The target is a protein from Pseudonocardiaceae that contains a pyridoxamine 5'-phosphate oxidase N-terminal domain.

Target sequence: MTAALLDRGAPGHAHVAARLAAEPVIWLTTVGDDARPHSVPVWFLFADPEILIFSRPDTAKVARLRDRPGVCLSLDTAASGTNVVLAEGDAAPAVEPSEPELREFGEKYREMLGDQELDGWRQVFARPLRVRLRRIVAWRVGPGGLERVAVRAG

Its site includes a largely nonpolar surface formed by Val25, Trp27 and Val40 to Trp43, together with Met112, Trp121, Val124 and Phe125. Arg56 and Lys61 contribute positive charge, and Glu111 and Asp115 negative charge. The binder is an 88-residue minibinder that meets this site mainly through its second and fourth helices.

Starting binder sequence: SRRERRRGLTPEERERRFRRTFLNAAFLRAQLLAEGADDPASLRAIRLLGEYIGIVRTTPLNDSQINDLMVEMTDVIDEWMRAAVAAQ

A model of the two together, with the target as the first chain:
């Protein structure tokens, strides 16, 4: 059990956690054998210090992780780089997530799933991946200036 | 129920469902494009969802048009999902 990266009592950290909890899509960057990065958008569940992703099993992003687990995750900014979350970690195929994790994922995406159940959606996005986060860098610019968060796993 | 659905959606319910449907369409299309998907079902989804997204972005829409687009986008997404399952 690894300690959390964010301290929810700190206002800047609370904002980062809220962004990761609420945002539906994050961009996952993986690196292939040619050292070239590739970015794709994914659904995700943040449970500090981890991110759970479901992927189609036969995609290049899954294949790349076999030998090169290092990944970057970036939240799409709403204001031209003035409200950004960047995360880095190691990703790998995961065992079946627990029932509480699946319930939490389903709750996050309830509106997006609409009439379908998570189990049905998972027939296509069948490969769970888990990212163990090593580092989060985030910032936003507000009336009081720059608010910055930079945390690393111990 | 079917009877409740036959009475129609409130404006707020319609707005939420449309927003949800649009986001799902945009997400699926973006993921397929980013992954370089080139199977026939993916190419069809990329084309049709792109067309519908374009209409949403460039056209003022009345309630009937919103409902029609929700149905069209949902049908394309469901068709793609079924094809993806069948290919496994």

Nothing here is measured in a laboratory, and all structures and effects are computed predictions. Each mutant is made from, and compared with, the best binder so far, called the parent sequence.

The first mutation, Ala34→Leu, enlarges a helix 2 residue that rests against the target's Val40. The predicted effect is neutral, and alanine is retained. Leucine reaches the target's Trp27 as well as Val40, but the binder's Glu35 loses contact with Val40 and its Gln88 loses a hydrogen bond, which may cancel the gain.

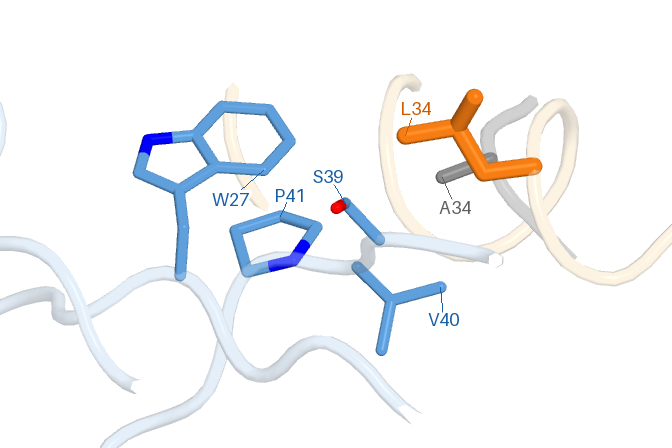
Ala34→Leu, with the old side chain in gray, the new one in orange, and target residues Trp27, Ser39, Val40 and Pro41 in blue. Only one of the repeated predictions is pictured each time, with dashes for its possible hydrogen bonds; only those that persist from model to model count as bonds in the text.

In helix 4, Trp80→Leu replaces an indole that lies against the target's Arg56, Val124 and Phe125. The calculation strongly disfavors this mutant, and it is set aside. No reliable binding pose emerges, suggesting that leucine is too small to cover the surface spanned by tryptophan.

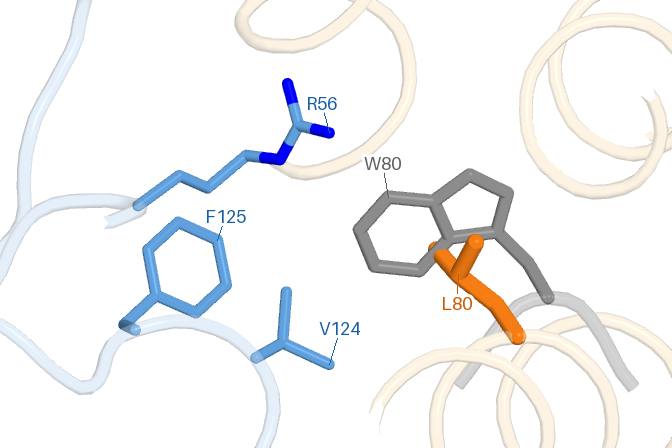
Trp80→Leu beside target residues Arg56, Val124 and Phe125.

The next mutant combines Arg20→Val, Leu23→Phe and Met81→Ile. In the parent sequence, Arg20 contacts the target's Glu111 and Met112, Leu23 touches Met112, and Met81 sits against Trp121, Val124 and Phe125. The combination comes out far behind in the prediction and is dropped. The binder cannot be placed with confidence. Two new β-branched residues may strain its helices, but no single mutation can be blamed.

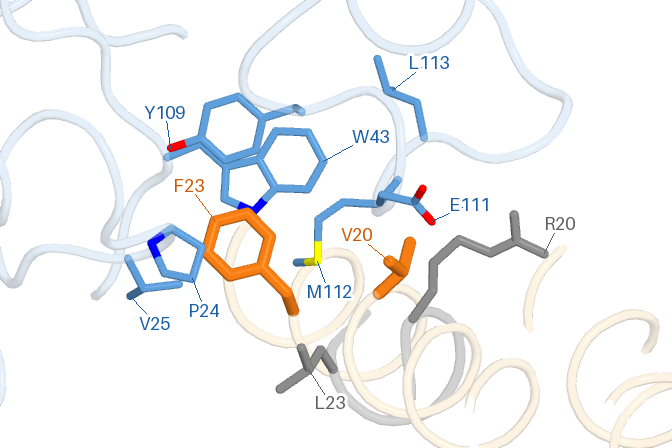
Arg20→Val and Leu23→Phe, superimposed on the parent's pose, near target residues including Trp43, Glu111 and Met112.

Arg6→Tyr alters a helix 1 position with no persistent target contact. The prediction is essentially unchanged, so the parent sequence stands. Tyrosine also finds no steady partner, and the loss of packing at the binder's Asn24 and Val85 has no evident cost.

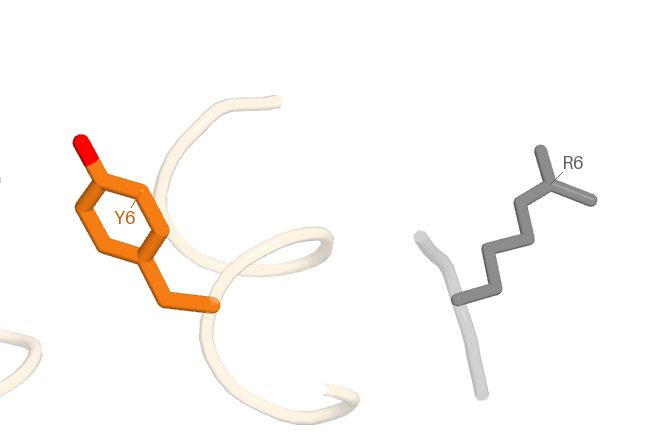
Arg6→Tyr, with the parent superimposed on the new pose and no target residue near enough to draw.

Ala37→Tyr places a large ring at a loop position that only grazes the target's Arg56. The modelled interface deteriorates, and alanine stays. Tyrosine packs against Arg56 and hydrogen-bonds to it, but the binder's Glu35 loses its salt bridge to that arginine, and its Gln31 loses a hydrogen bond to the target's Pro41 backbone. The new contacts seem to displace more useful ones.

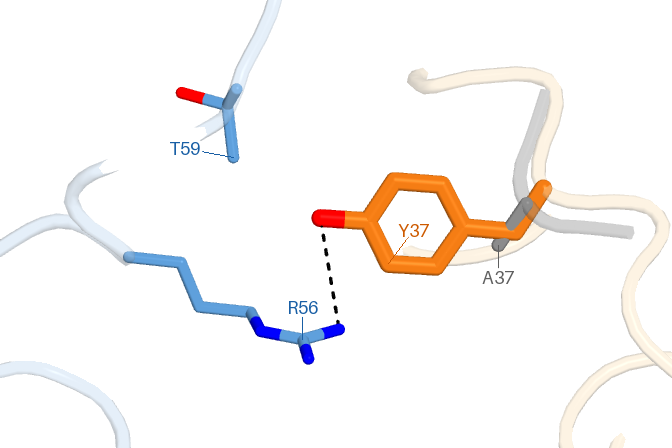
Ala37→Tyr with target residues Arg56 and Thr59.

Ser64→Asp adds a negative charge to a part of helix 4 that does not engage the target. The calculation has no preference, and the mutation is not kept. Aspartate likewise makes no lasting contact, which probably explains the indifference.

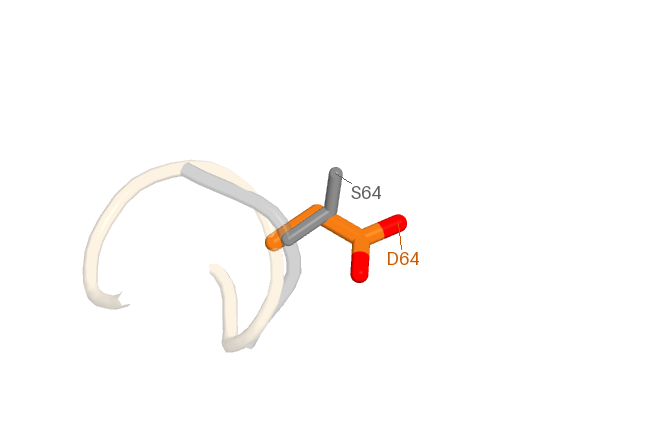
Ser64→Asp, with no target residue close enough to show.

Phe27→Tyr adds a hydroxyl to the helix 2 ring that nestles among the target's Val25, Pro41, Val42 and Trp43. The predicted effect is negative, so phenylalanine remains. Tyrosine keeps Val25 but exchanges the other partners for the target's Pro24 and Met112, as though this nonpolar patch cannot accommodate the polar tip.

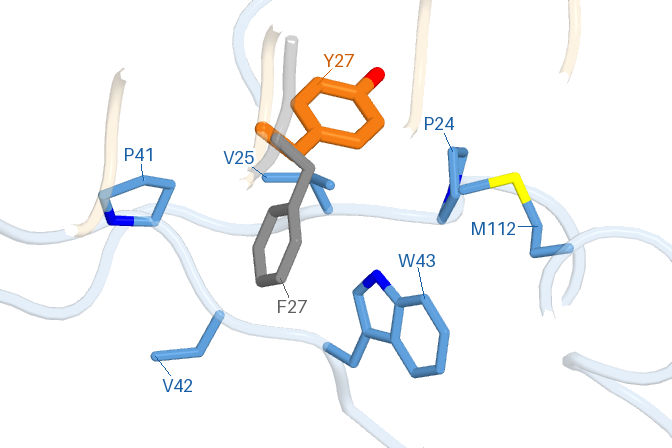
Phe27→Tyr among target residues Pro24, Val25, Pro41, Val42, Trp43 and Met112.

One helical turn away, Leu23→Lys puts a charge on a residue that leans on the target's Met112. This mutant is favored by the calculation and becomes the parent sequence. Lysine only brushes Met112, while the binder's Arg16 now meets the target's Glu111. Extra positive charge may suit this acidic part of the site, although the lysine forms no salt bridge itself.

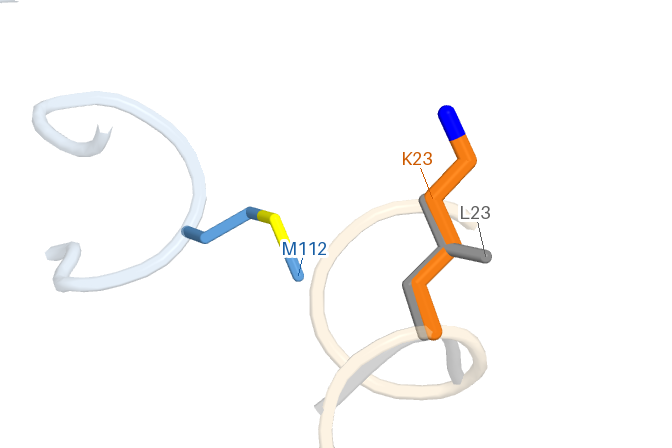
Leu23→Lys next to the target's Met112.

At the C-terminus, Gln88→Arg changes a residue that hydrogen-bonds to the backbone of the target's Gln123. The mutant comes out level in the prediction and is not carried forward. Arginine preserves that bond, which may be why the exchange matters little, even though the binder's Arg16 leaves Glu111.

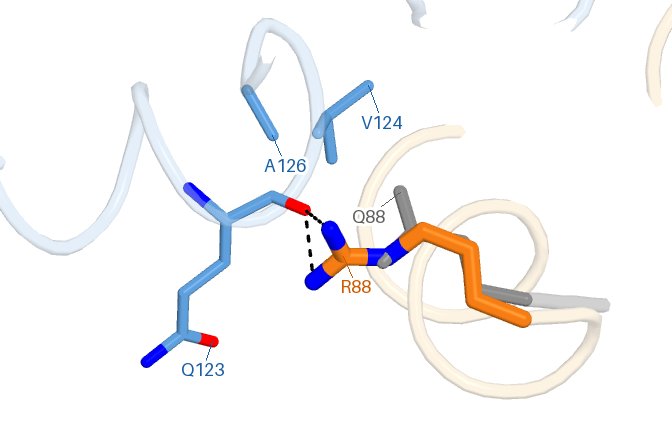
Gln88→Arg with target residues Gln123, Val124 and Ala126.

Arg6→Tyr is then combined with Asn24→Arg and Val85→Ala. Arg6 has no steady partner, Asn24 packs against the target's Met112 and bonds to its backbone, and Val85 touches the target's Gln123. The modelled interface improves, and all three mutations enter the parent sequence. Arg24 keeps the Met112 interactions, reaches the target's Trp43 and hydrogen-bonds to its Gln116. Tyr6 remains unengaged, and Ala85 just skims the target's Val124. Elsewhere, the binder's Arg5 pairs with Asp115, and its Gln88 settles against Pro57 and Val124. Arginine's reach is a plausible cause, but its contribution is not separated from the others.

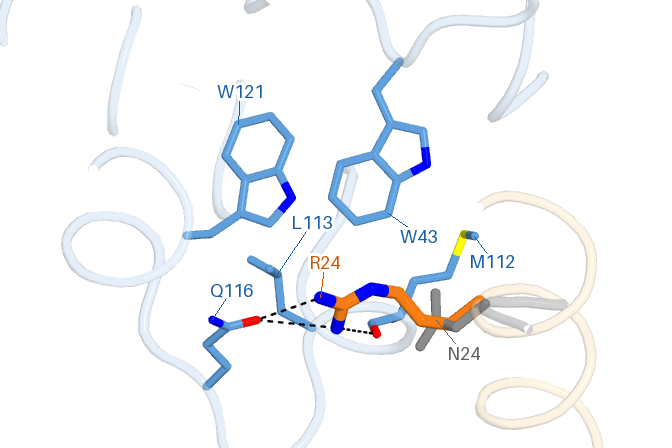
Asn24→Arg among target residues Trp43, Met112, Leu113, Gln116 and Trp121.

Another mutant carries Arg2→His, Phe27→Arg and Leu32→Val. Arg2 and Leu32 make only glancing contact with the target's Asp115 and Arg56, respectively, whereas Phe27 occupies the patch around Pro41. The predicted effect is strongly negative, and none is retained. His2 and Val32 have no stable partners, Arg27 fails to hold the target's Val42, and the binder's Gln31 loses its hydrogen bond. A charge on the nonpolar patch is the likeliest cause, consistent with the tyrosine result, though the other mutations may contribute.

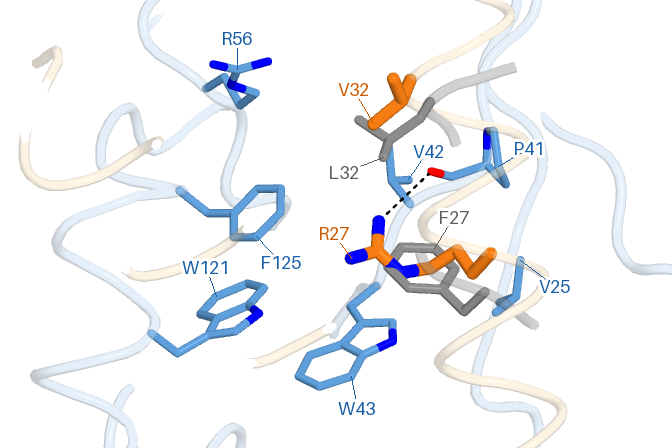
Phe27→Arg and Leu32→Val with target residues including Val25, Pro41, Val42, Trp43 and Arg56.

Arg20→Gly removes a helix 2 side chain at a position that packs against the target's Glu111 and bonds to its backbone. The mutant comes out ahead in the prediction and is adopted as the parent sequence. Glycine scarcely meets the target, and the binder's Arg24 gives up its Trp43 contact and Met112 hydrogen bond. However, neighboring arginines engage: Arg16 packs against Glu111, Arg19 forms a salt bridge with it, and Arg17 pairs with the target's Asp115. Removing a bulky residue may let them approach the acidic groups.

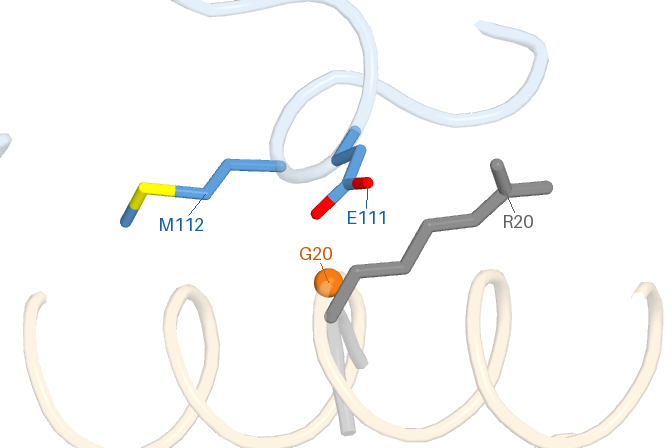
Arg20→Gly opposite target residues Glu111 and Met112.

Arg19→Glu, Ala30→Val and Met81→Gln are introduced together. Arg19 pairs with the target's Glu111, Ala30 lightly touches Pro41, and Met81 lies on Trp121, Val124 and Phe125. The modelled interface deteriorates sharply, leaving the parent sequence in place. Glu19 loses the salt bridge, while Val30 packs against Pro41. Gln81 keeps Val124 but trades both aromatic partners for hydrogen bonds to the target's Gln116 and Gly120 backbone. Charge reversal and lost nonpolar packing could both be responsible, and an effect of the valine cannot be excluded.

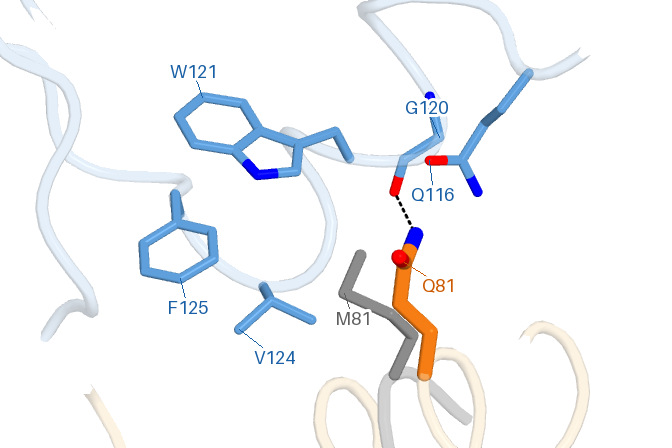
Met81→Gln with target residues Gln116, Gly120, Trp121, Val124 and Phe125.

Gly20→Ala adds a methyl group where glycine hardly reaches the target's Glu111 and Met112. The predicted effect is negligible, and glycine is kept. Alanine contacts Glu111, whose salt bridge passes from the binder's Arg19 to Arg16. Either small residue appears to leave room for the surrounding arginines.

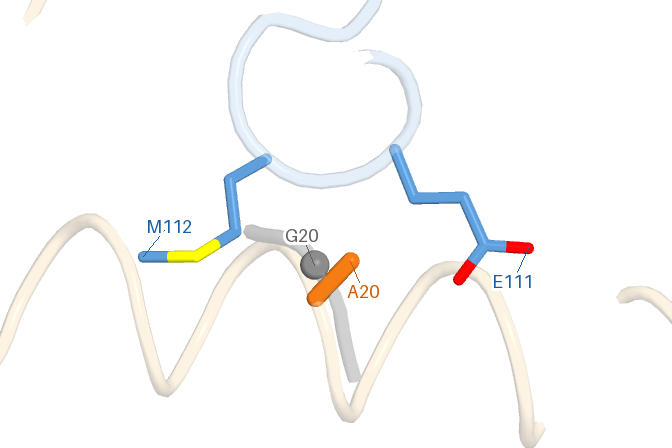
Gly20→Ala beside target residues Glu111 and Met112.

Gln31→Tyr replaces a helix 2 residue that touches the target's Pro41 and hydrogen-bonds to its backbone. The calculation rates the two about equally, so glutamine stays. Tyrosine packs against the target's Pro41, Arg56 and Phe125, but the hydrogen bond disappears, as does the salt bridge from the binder's Glu35 to Arg56. Broader packing may roughly offset these losses.

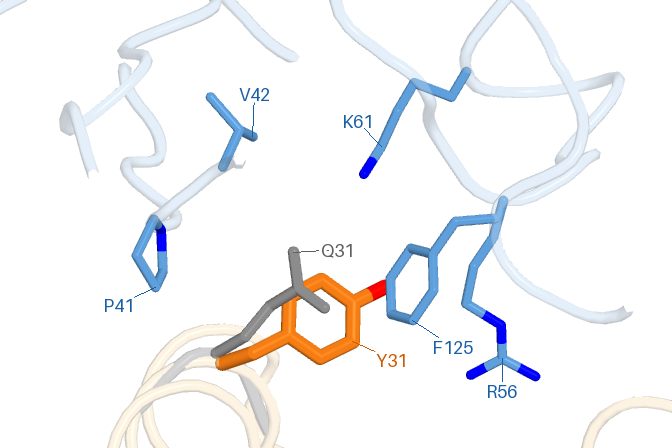
Gln31→Tyr among target residues Pro41, Val42, Arg56, Lys61 and Phe125.

The best design overall carries Arg6→Tyr, Arg20→Gly, Leu23→Lys, Asn24→Arg and Val85→Ala. It comes out far ahead of the starting sequence in the prediction, with a confidently modelled interface.

Final binder sequence: SRRERYRGLTPEERERRFRGTFKRAAFLRAQLLAEGADDPASLRAIRLLGEYIGIVRTTPLNDSQINDLMVEMTDVIDEWMRAAAAAQ

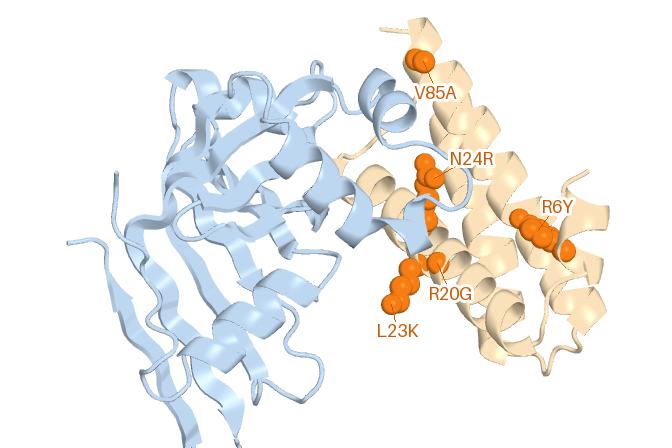
The final complex, with the target in pale blue, the binder in pale orange, and side chains that differ from the start as orange spheres.

Against this target, the predictions favor a binder with nonpolar anchors supported by complementary charges. The anchors are Phe27 on the target's Val25 and Pro41 to Trp43, Trp80 across Arg56, Val124 and Phe125, and probably Met81 beside Trp121. Toward the target's Glu111 and Asp115, the favored binder surface is basic, with arginines at 5, 16, 17 and 19, lysine at 23, and glycine or alanine at 20. Arginine also appears suitable at 24, although it is tested only in combination. The binder's Glu35 supplies the countercharge to Arg56 and Lys61, and position 31 accepts either a hydrogen-bonding glutamine or a packing tyrosine. The predictions argue against a polar group at 27, shrinking 80 to leucine, and a bulky ring at 37. On the less direct evidence of combined mutations, they also discourage an acid at 19 and replacing the methionine at 81.